A helical minibinder against acylphosphatase

A tryptophan, the bulkiest of side chains, marks the site on acylphosphatase considered here. It belongs to one of two helices that present leucine, methionine and valine among charged residues, next to a loop rich in serine.

Target: MNSNPSKSKPSVTRTSLTSQRGSLPSTTTGGLVSIDFEIRGKVQGVHFRKYTQRKATELRLRGWCKNTEHGTVAGRMEGERLQIDMMKDWLKRVGSPKSRIDGADFKTAKAISSFSYGDFQIIK

Starting binder: NEEELERLKRELERIEEMLEKLMEISPKIMKKLAKAKKEGNEDEVEKYQRLVIMVMKEEIRLSRDYRRLDRKRERLKRKQKRDDDQ

The predicted pose of the binder on its target:
């Protein structure tokens, strides 16, 4: 558990301090974000999901991605803000070598208290 | 011409190899970053954050180059096909 004395302006609300992970520090643990995405372009049939899974795993993100009926790749990723921001850049500008990325849509990010997934998977 | 198409093929393959090397390096940097965070070593955290960002910038640059050259290759292929079909 991360136990942090919080220094803040006076307020009637206190920062919540809980140890939720059993084996980890006891404090309010922030920083995890969940975001849905959809990538347009030549992104099916070019190993885009395999490279997405590989990159997400490298960045310690969890979630999933899939091919859609409309020729896009859609998914969800969860992780720390820096890694999420890096993955957004990768999805917009890098992708798989043979892909062409015409656009990327990201839904509003949501703060989450814990991961919803054990890893990053390709699903059908 | 055929010479230019072969040159483009070789350059595209070289960029793919460079991207693969960055993908081998990046996890090692991420592992060191995770260790530095766990140890509370602020100087090492900053160092490895900058390194992982630098790798991403290089991946972006190489991907841009790849697509530029690939578009050029595809245009030359279409031109050659039209010339052959006359």
């Amino acid at each position: 558990m991360n136990s942090n004395p919080s220094k803040s302006k006076p307020s009637v609300t206190r920062t919540s301090l809980t140890s939720q992970r059993g084996s980890l520090p006891s404090t309010t643990t922030g920083g995890l974000v969940s975001i849905d995405f959809e990538i347009r372009g030549k992104v099916q049939g070019v190993h885009f999901r395999k490279y997405t899974q590989r990159k997400a795993t490298e960045l310690r993100l969890r979630g999933w991605c899939k091919n859609t009926e409309h020729g896009t790749v859609a998914g969800r990723m969860e992780g720390e803000r820096l890694q999420i921001d890096m993955m957004k850049d990768w999805l917009k500008r890098v992708g798989s070598p043979k892909s062409r990325i015409d656009g990327a849509d990201f839904k509003t990010a949501k703060a989450i208290s814990s991961f919803s997934y054990g890893d990053f998977q390709i699903i059908k | 011409n055929e010479e230019e198409l072969e040159r483009l093929k070789r350059e595209l393959e070289r960029i793919e190899e460079m991207l693969e090397k960055l993908m081998e390096i990046s996890p090692k940097i991420m592992k060191k970053l995770a260790k530095a965070k766990k140890e509370g070593n602020e100087d090492e955290v900053e160092k490895y954050q900058r390194l992982v960002i630098m790798v991403m910038k290089e991946e972006i640059r190489l991907s841009r180059d790849y697509r530029r050259l690939d578009r050029k290759r595809e245009r030359l292929k279409r031109k050659q096909k039209r010339d052959d079909d006359q």

Nothing here is measured in a lab: structures and outcomes alike are computed predictions.

The 86-residue binder meets the target with two helices. Helix 1 runs past the target's Arg54, Glu58 and Glu80, while helix 2 crosses its Met86, Trp90 and Val94 to reach the loop at Pro97. Each variant makes one swap in the parent, the best design so far, and replaces it only by ranking better. Swapped residues are always the binder's, and the residues they touch are the target's.

1. Arginine 67 to lysine alters a helix 2 residue that hydrogen-bonds to Ser99 and to the backbone of Arg93, Val94 and Ser99. The variant ranks better and becomes the parent. Lysine trades the Arg93 backbone for that of Ser96, keeps the other bonds and rests against Pro97, while binder Arg64 no longer lies near the like-charged target Arg93. The compact ammonium group probably fits this loop better than a broad guanidinium.

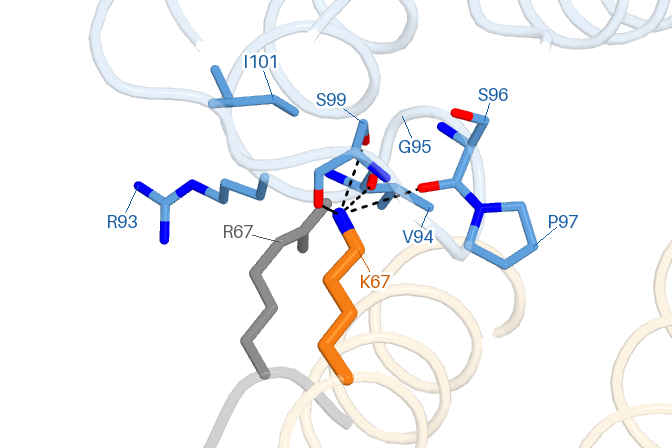
Arginine 67 (gray) to lysine (orange), with target residues in blue, including Val94, Ser96, Pro97 and Ser99. The close-ups each come from a single predicted structure, whose polar contacts are dashed; the text counts only contacts that most of the models share.

2. Methionine 30 to tyrosine puts a ring where helix 1 touches Leu59 and Gln83. The swap is computed to be strongly unfavorable. Tyrosine contacts Glu58, Leu59 and Met86, but losses elsewhere include the salt bridge from binder Lys37 to target Glu80. A rigid ring may be unable to settle where flexible methionine does.

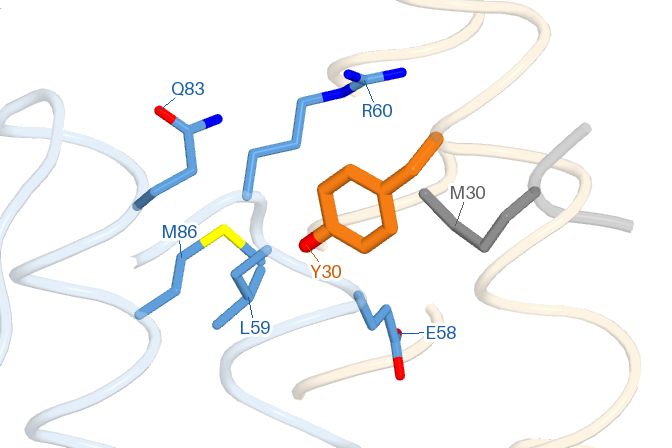
Methionine 30 to tyrosine, with target Glu58, Leu59, Gln83 and Met86.

3. Glutamate 59 to histidine changes a helix 2 residue that forms a salt bridge with Lys55 and lies near the like-charged Glu58. This variant ranks worse. Histidine leans on Val94, which apparently does not repay the lost charge pair.

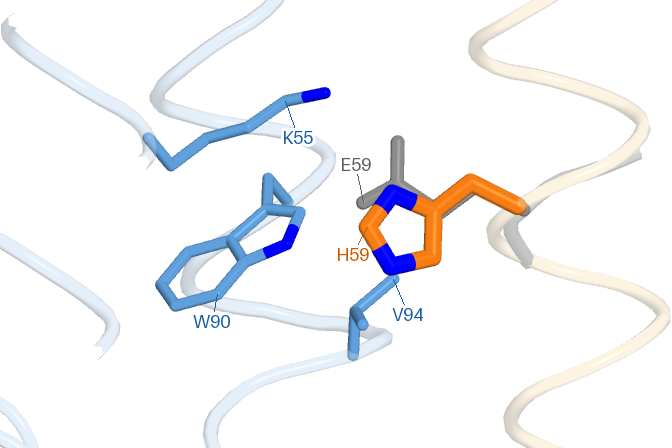
Glutamate 59 to histidine, with target Lys55, Trp90 and Val94.

4. Lysine 31 to histidine involves a helix 1 residue that only grazes Arg60. The ranking is essentially unchanged. Histidine's contact is just as marginal, suggesting that the position contributes little.

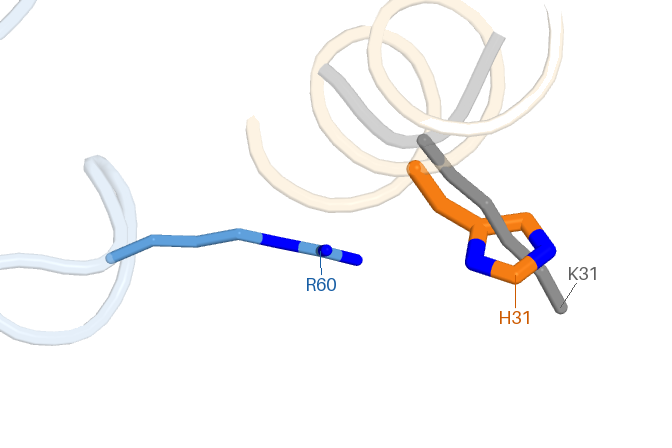
Lysine 31 to histidine, beside target Arg60.

5. Leucine 33 to glutamate adds a charge where helix 1 brushes Gln83. The variant is predicted to bind far worse. Glutamate pairs with Arg60, but the binder shifts: its Pro27 and Met30 lose packing, and its Lys37 approaches the same target arginine. The new salt bridge seems to cost more than it returns.

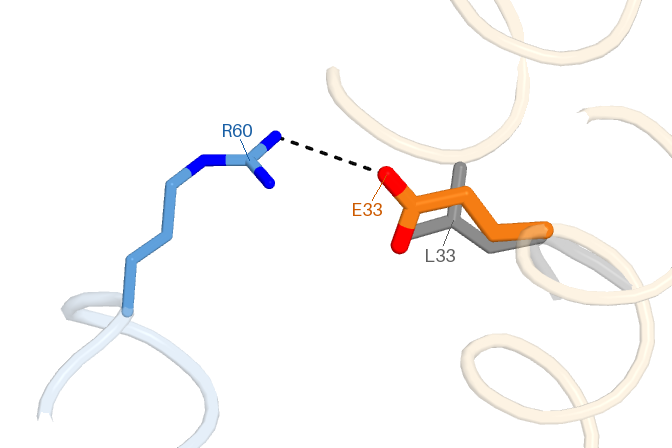
Leucine 33 to glutamate, beside target Arg60.

6. Methionine 56 to tyrosine enlarges the helix 2 residue lying against Met86 and Trp90. This is predicted to destabilize the complex greatly. Tyrosine keeps both neighbors and hydrogen-bonds to Asp89 and the Trp90 backbone, yet the binder moves and its Ser63 leaves target Val94. The ring is probably too bulky for the original fit.

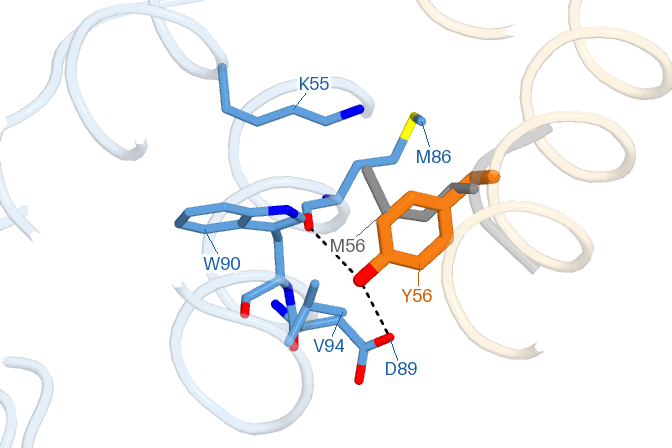
Methionine 56 to tyrosine, with target Met86, Asp89 and Trp90.

7. Lysine 67 to phenylalanine replaces the side chain that touches Pro97 and bonds to Val94, Ser96 and Ser99. The result ranks far worse. Phenylalanine finds no lasting contact, presumably because its ring cannot donate hydrogen bonds to the loop.

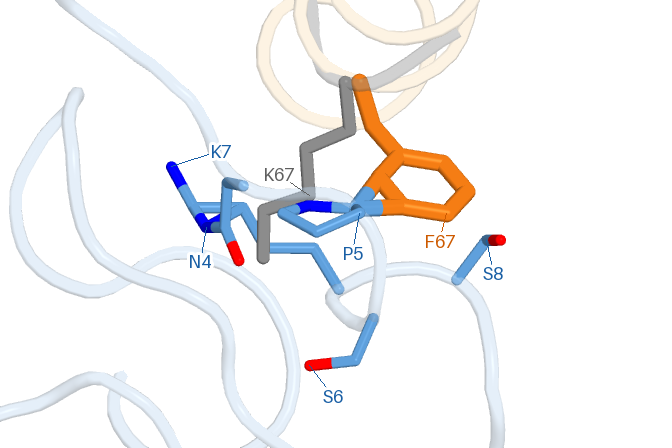
Lysine 67 to phenylalanine, with target residues Asn4 through Ser8.

8. Glutamate 59 to lysine reverses the charge that pairs with Lys55 near Glu58. The reversal is computed to be highly unfavorable. The binder can no longer be placed reliably, so its contacts are unknown. Together with the histidine variant, this suggests that losing the acid is costly and that a positive charge facing target Lys55 compounds the loss.

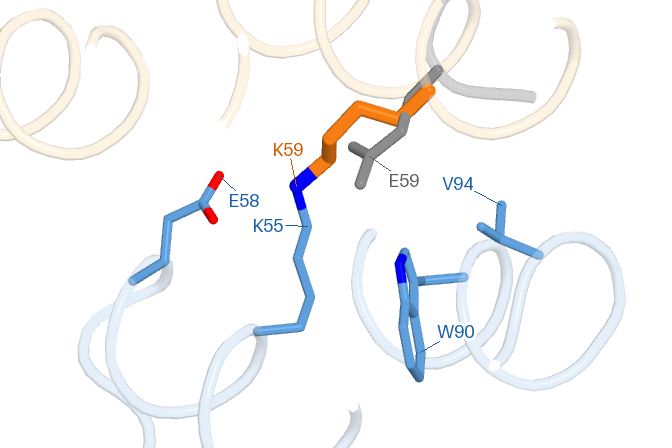
Glutamate 59 to lysine, overlaid on the parent's pose, with target Lys55, Glu58 and Trp90.

9. Serine 26 to arginine lengthens a helix 1 residue that sits against Glu58 and hydrogen-bonds to it. Predicted binding is much worse. Despite its complementary charge, arginine only skims Glu58 and Leu59. The binder is displaced, with helix 1 losing packing and helix 2 rearranging its contacts, probably for lack of room at this position.

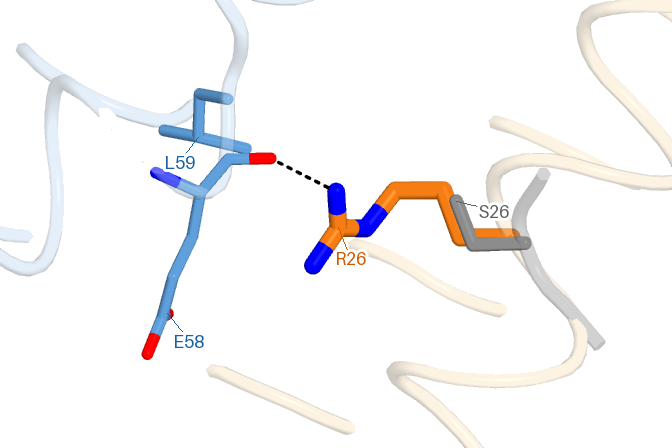
Serine 26 to arginine, with target Glu58 and Leu59.

10. Glycine 40 to histidine falls in the binder's connecting loop, at a position with no stable target contact. The swap is computed to be neutral. Histidine gains no lasting partner either, which likely explains the tolerance.

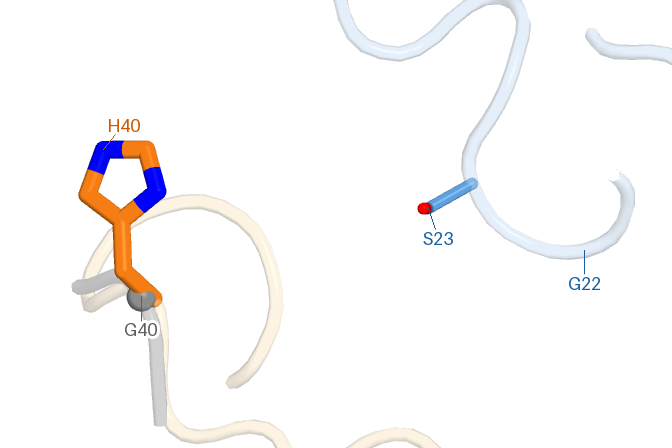
Glycine 40 to histidine, with target Gly22 and Ser23.

11. Lysine 37 to phenylalanine exchanges the helix 1 residue that forms a salt bridge with Glu80. The variant ranks far below the parent. The ring makes no persistent contact, and the distant binder Lys67 loses a hydrogen bond to target Ser99. A nonpolar group appears ill suited to this polar edge.

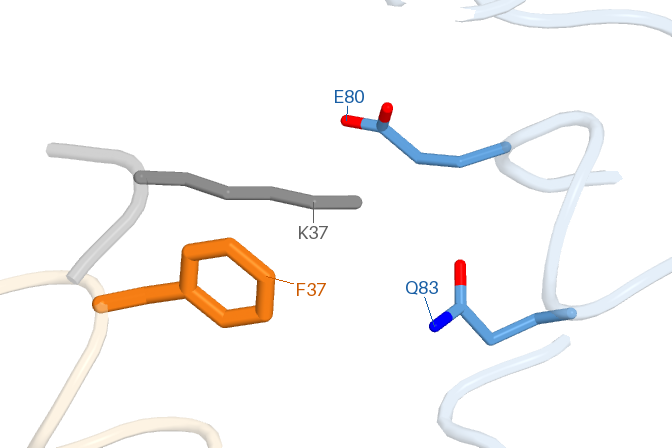
Lysine 37 to phenylalanine, with target Glu80 and Gln83.

12. Valine 52 to tryptophan places a large ring where helix 2 meets Met86. The swap is predicted to destabilize the complex. Tryptophan touches Leu59 and Met86 and hydrogen-bonds to Glu58, but binder Ser26 and Met30 lose packing. It seems to compete for surface that helix 1 already covers.

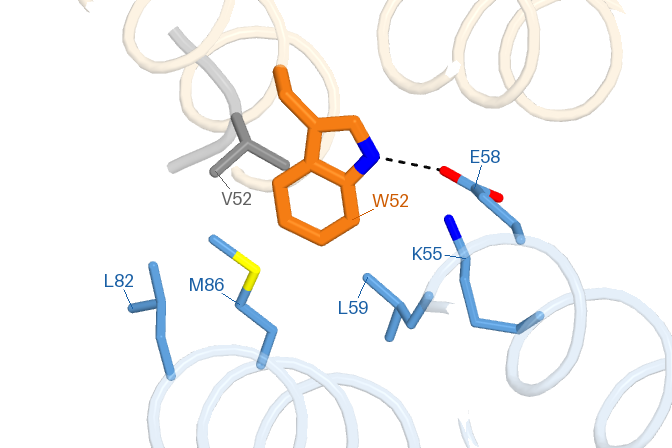
Valine 52 to tryptophan, with target Glu58, Leu59 and Met86.

13. Lysine 37 to arginine again changes the partner of Glu80. The variant ranks about level with the parent, so lysine stays. Arginine lies against Glu80 and hydrogen-bonds to Gln83, while binder Met30 and Ile53 gain packing. Given the phenylalanine result, a long, positive side chain may matter more than the particular salt bridge.

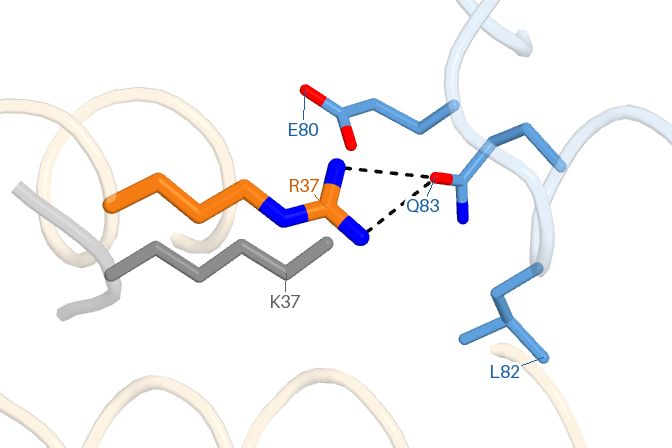
Lysine 37 to arginine, with target Glu80, Leu82 and Gln83.

14. Lysine 67 to tyrosine offers a phenol in place of the amine bonded to Val94, Ser96 and Ser99. The design is predicted to bind far worse. The binder shifts, and tyrosine rests on Arg100 with none of those bonds. As with phenylalanine, a ring seems a poor substitute for a flexible, charged donor.

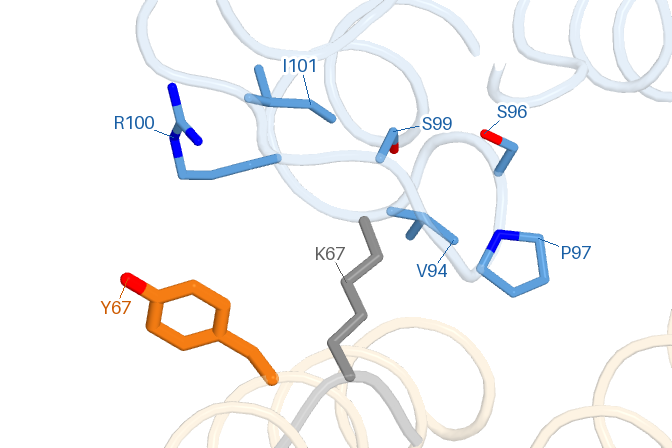
Lysine 67 to tyrosine, with target Val94, Ser96, Ser99 and Arg100.

15. Methionine 23 to glutamine puts an amide where helix 1 lies against Arg54. The swap is computed to be favorable, and this variant becomes the parent. Glutamine hardly touches Arg54, binder Ile53 now meets target Leu82, and binder Glu59 is no longer close to target Glu58. The local contact does not explain the gain, which may come from these adjustments elsewhere.

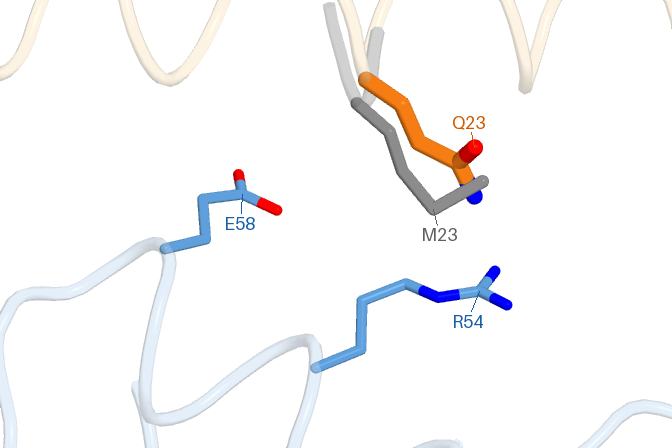
Methionine 23 to glutamine, with target Arg54 and Glu58.

16. Glutamate 24 to threonine removes a helix 1 charge that has no regular partner on the target. The ranking holds about steady. Threonine also stays out of contact, so the position probably lies outside the interface.

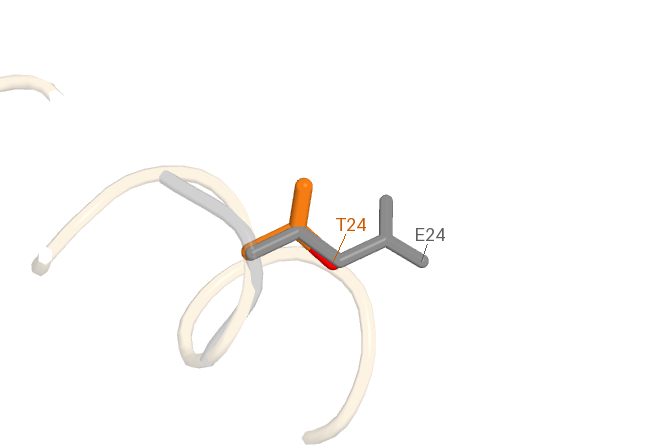
Glutamate 24 to threonine, with no target residue near enough to draw.

17. Glutamate 20 to aspartate shortens a helix 1 residue that contacts Tyr51 and Arg54 in the starting design but has no firm partner in the parent. Predicted binding is about the same. Aspartate is likewise unengaged, suggesting that those early contacts are dispensable.

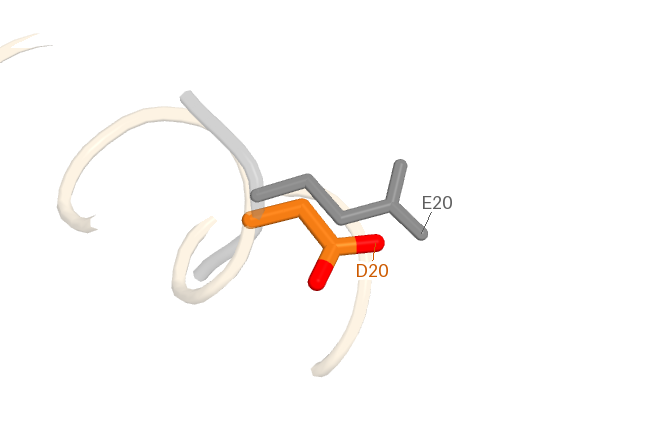
Glutamate 20 to aspartate, with no target residue in drawing range.

The best design is variant 15, which carries arginine 67 to lysine and methionine 23 to glutamine and ranks far better than the start, with a confidently predicted interface.

Final binder: NEEELERLKRELERIEEMLEKLQEISPKIMKKLAKAKKEGNEDEVEKYQRLVIMVMKEEIRLSRDYKRLDRKRERLKRKQKRDDDQ

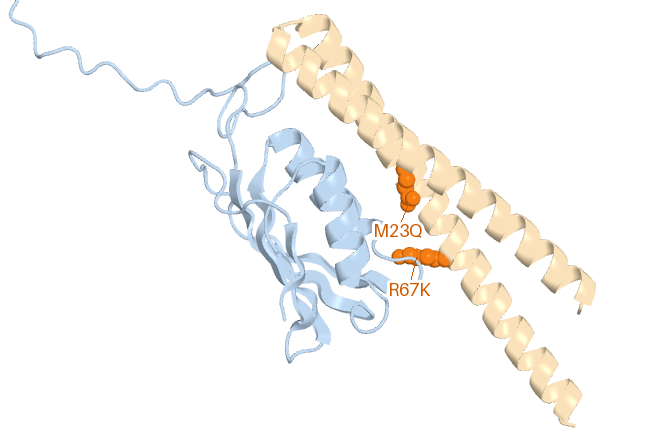
The final complex, with the target pale blue, the binder pale orange, and binder Gln23 and Lys67 as orange spheres.

The predictions favor a binder that covers the target's hydrophobic patch with nonaromatic side chains of moderate size. Binder Met56 lies on target Met86 and Trp90, supported by binder Met30 and Val52, and an aromatic swap at any of these positions ranks worse. Binder Ile53, Ile60 and Tyr66 extend the packing, though no variant tests them.

Around this core, the predictions favor polar groups matched to their surroundings: a small serine at binder position 26 against target Glu58, lysine or arginine at 37 near target Glu80, glutamate at 59 bonding to target Lys55 and Trp90, and lysine at 67 donating hydrogen bonds to the target's backbone at Val94, Ser96 and Ser99. Glutamine is preferred to methionine at 23, while positions 20, 24, 31 and 40 tolerate the swaps tried. The changes to avoid are rings at 37 or 67, loss of the acid at 59, arginine at 26 and glutamate at 33. On this surface, a new hydrogen bond or salt bridge that disturbs existing packing is predicted to be a poor trade.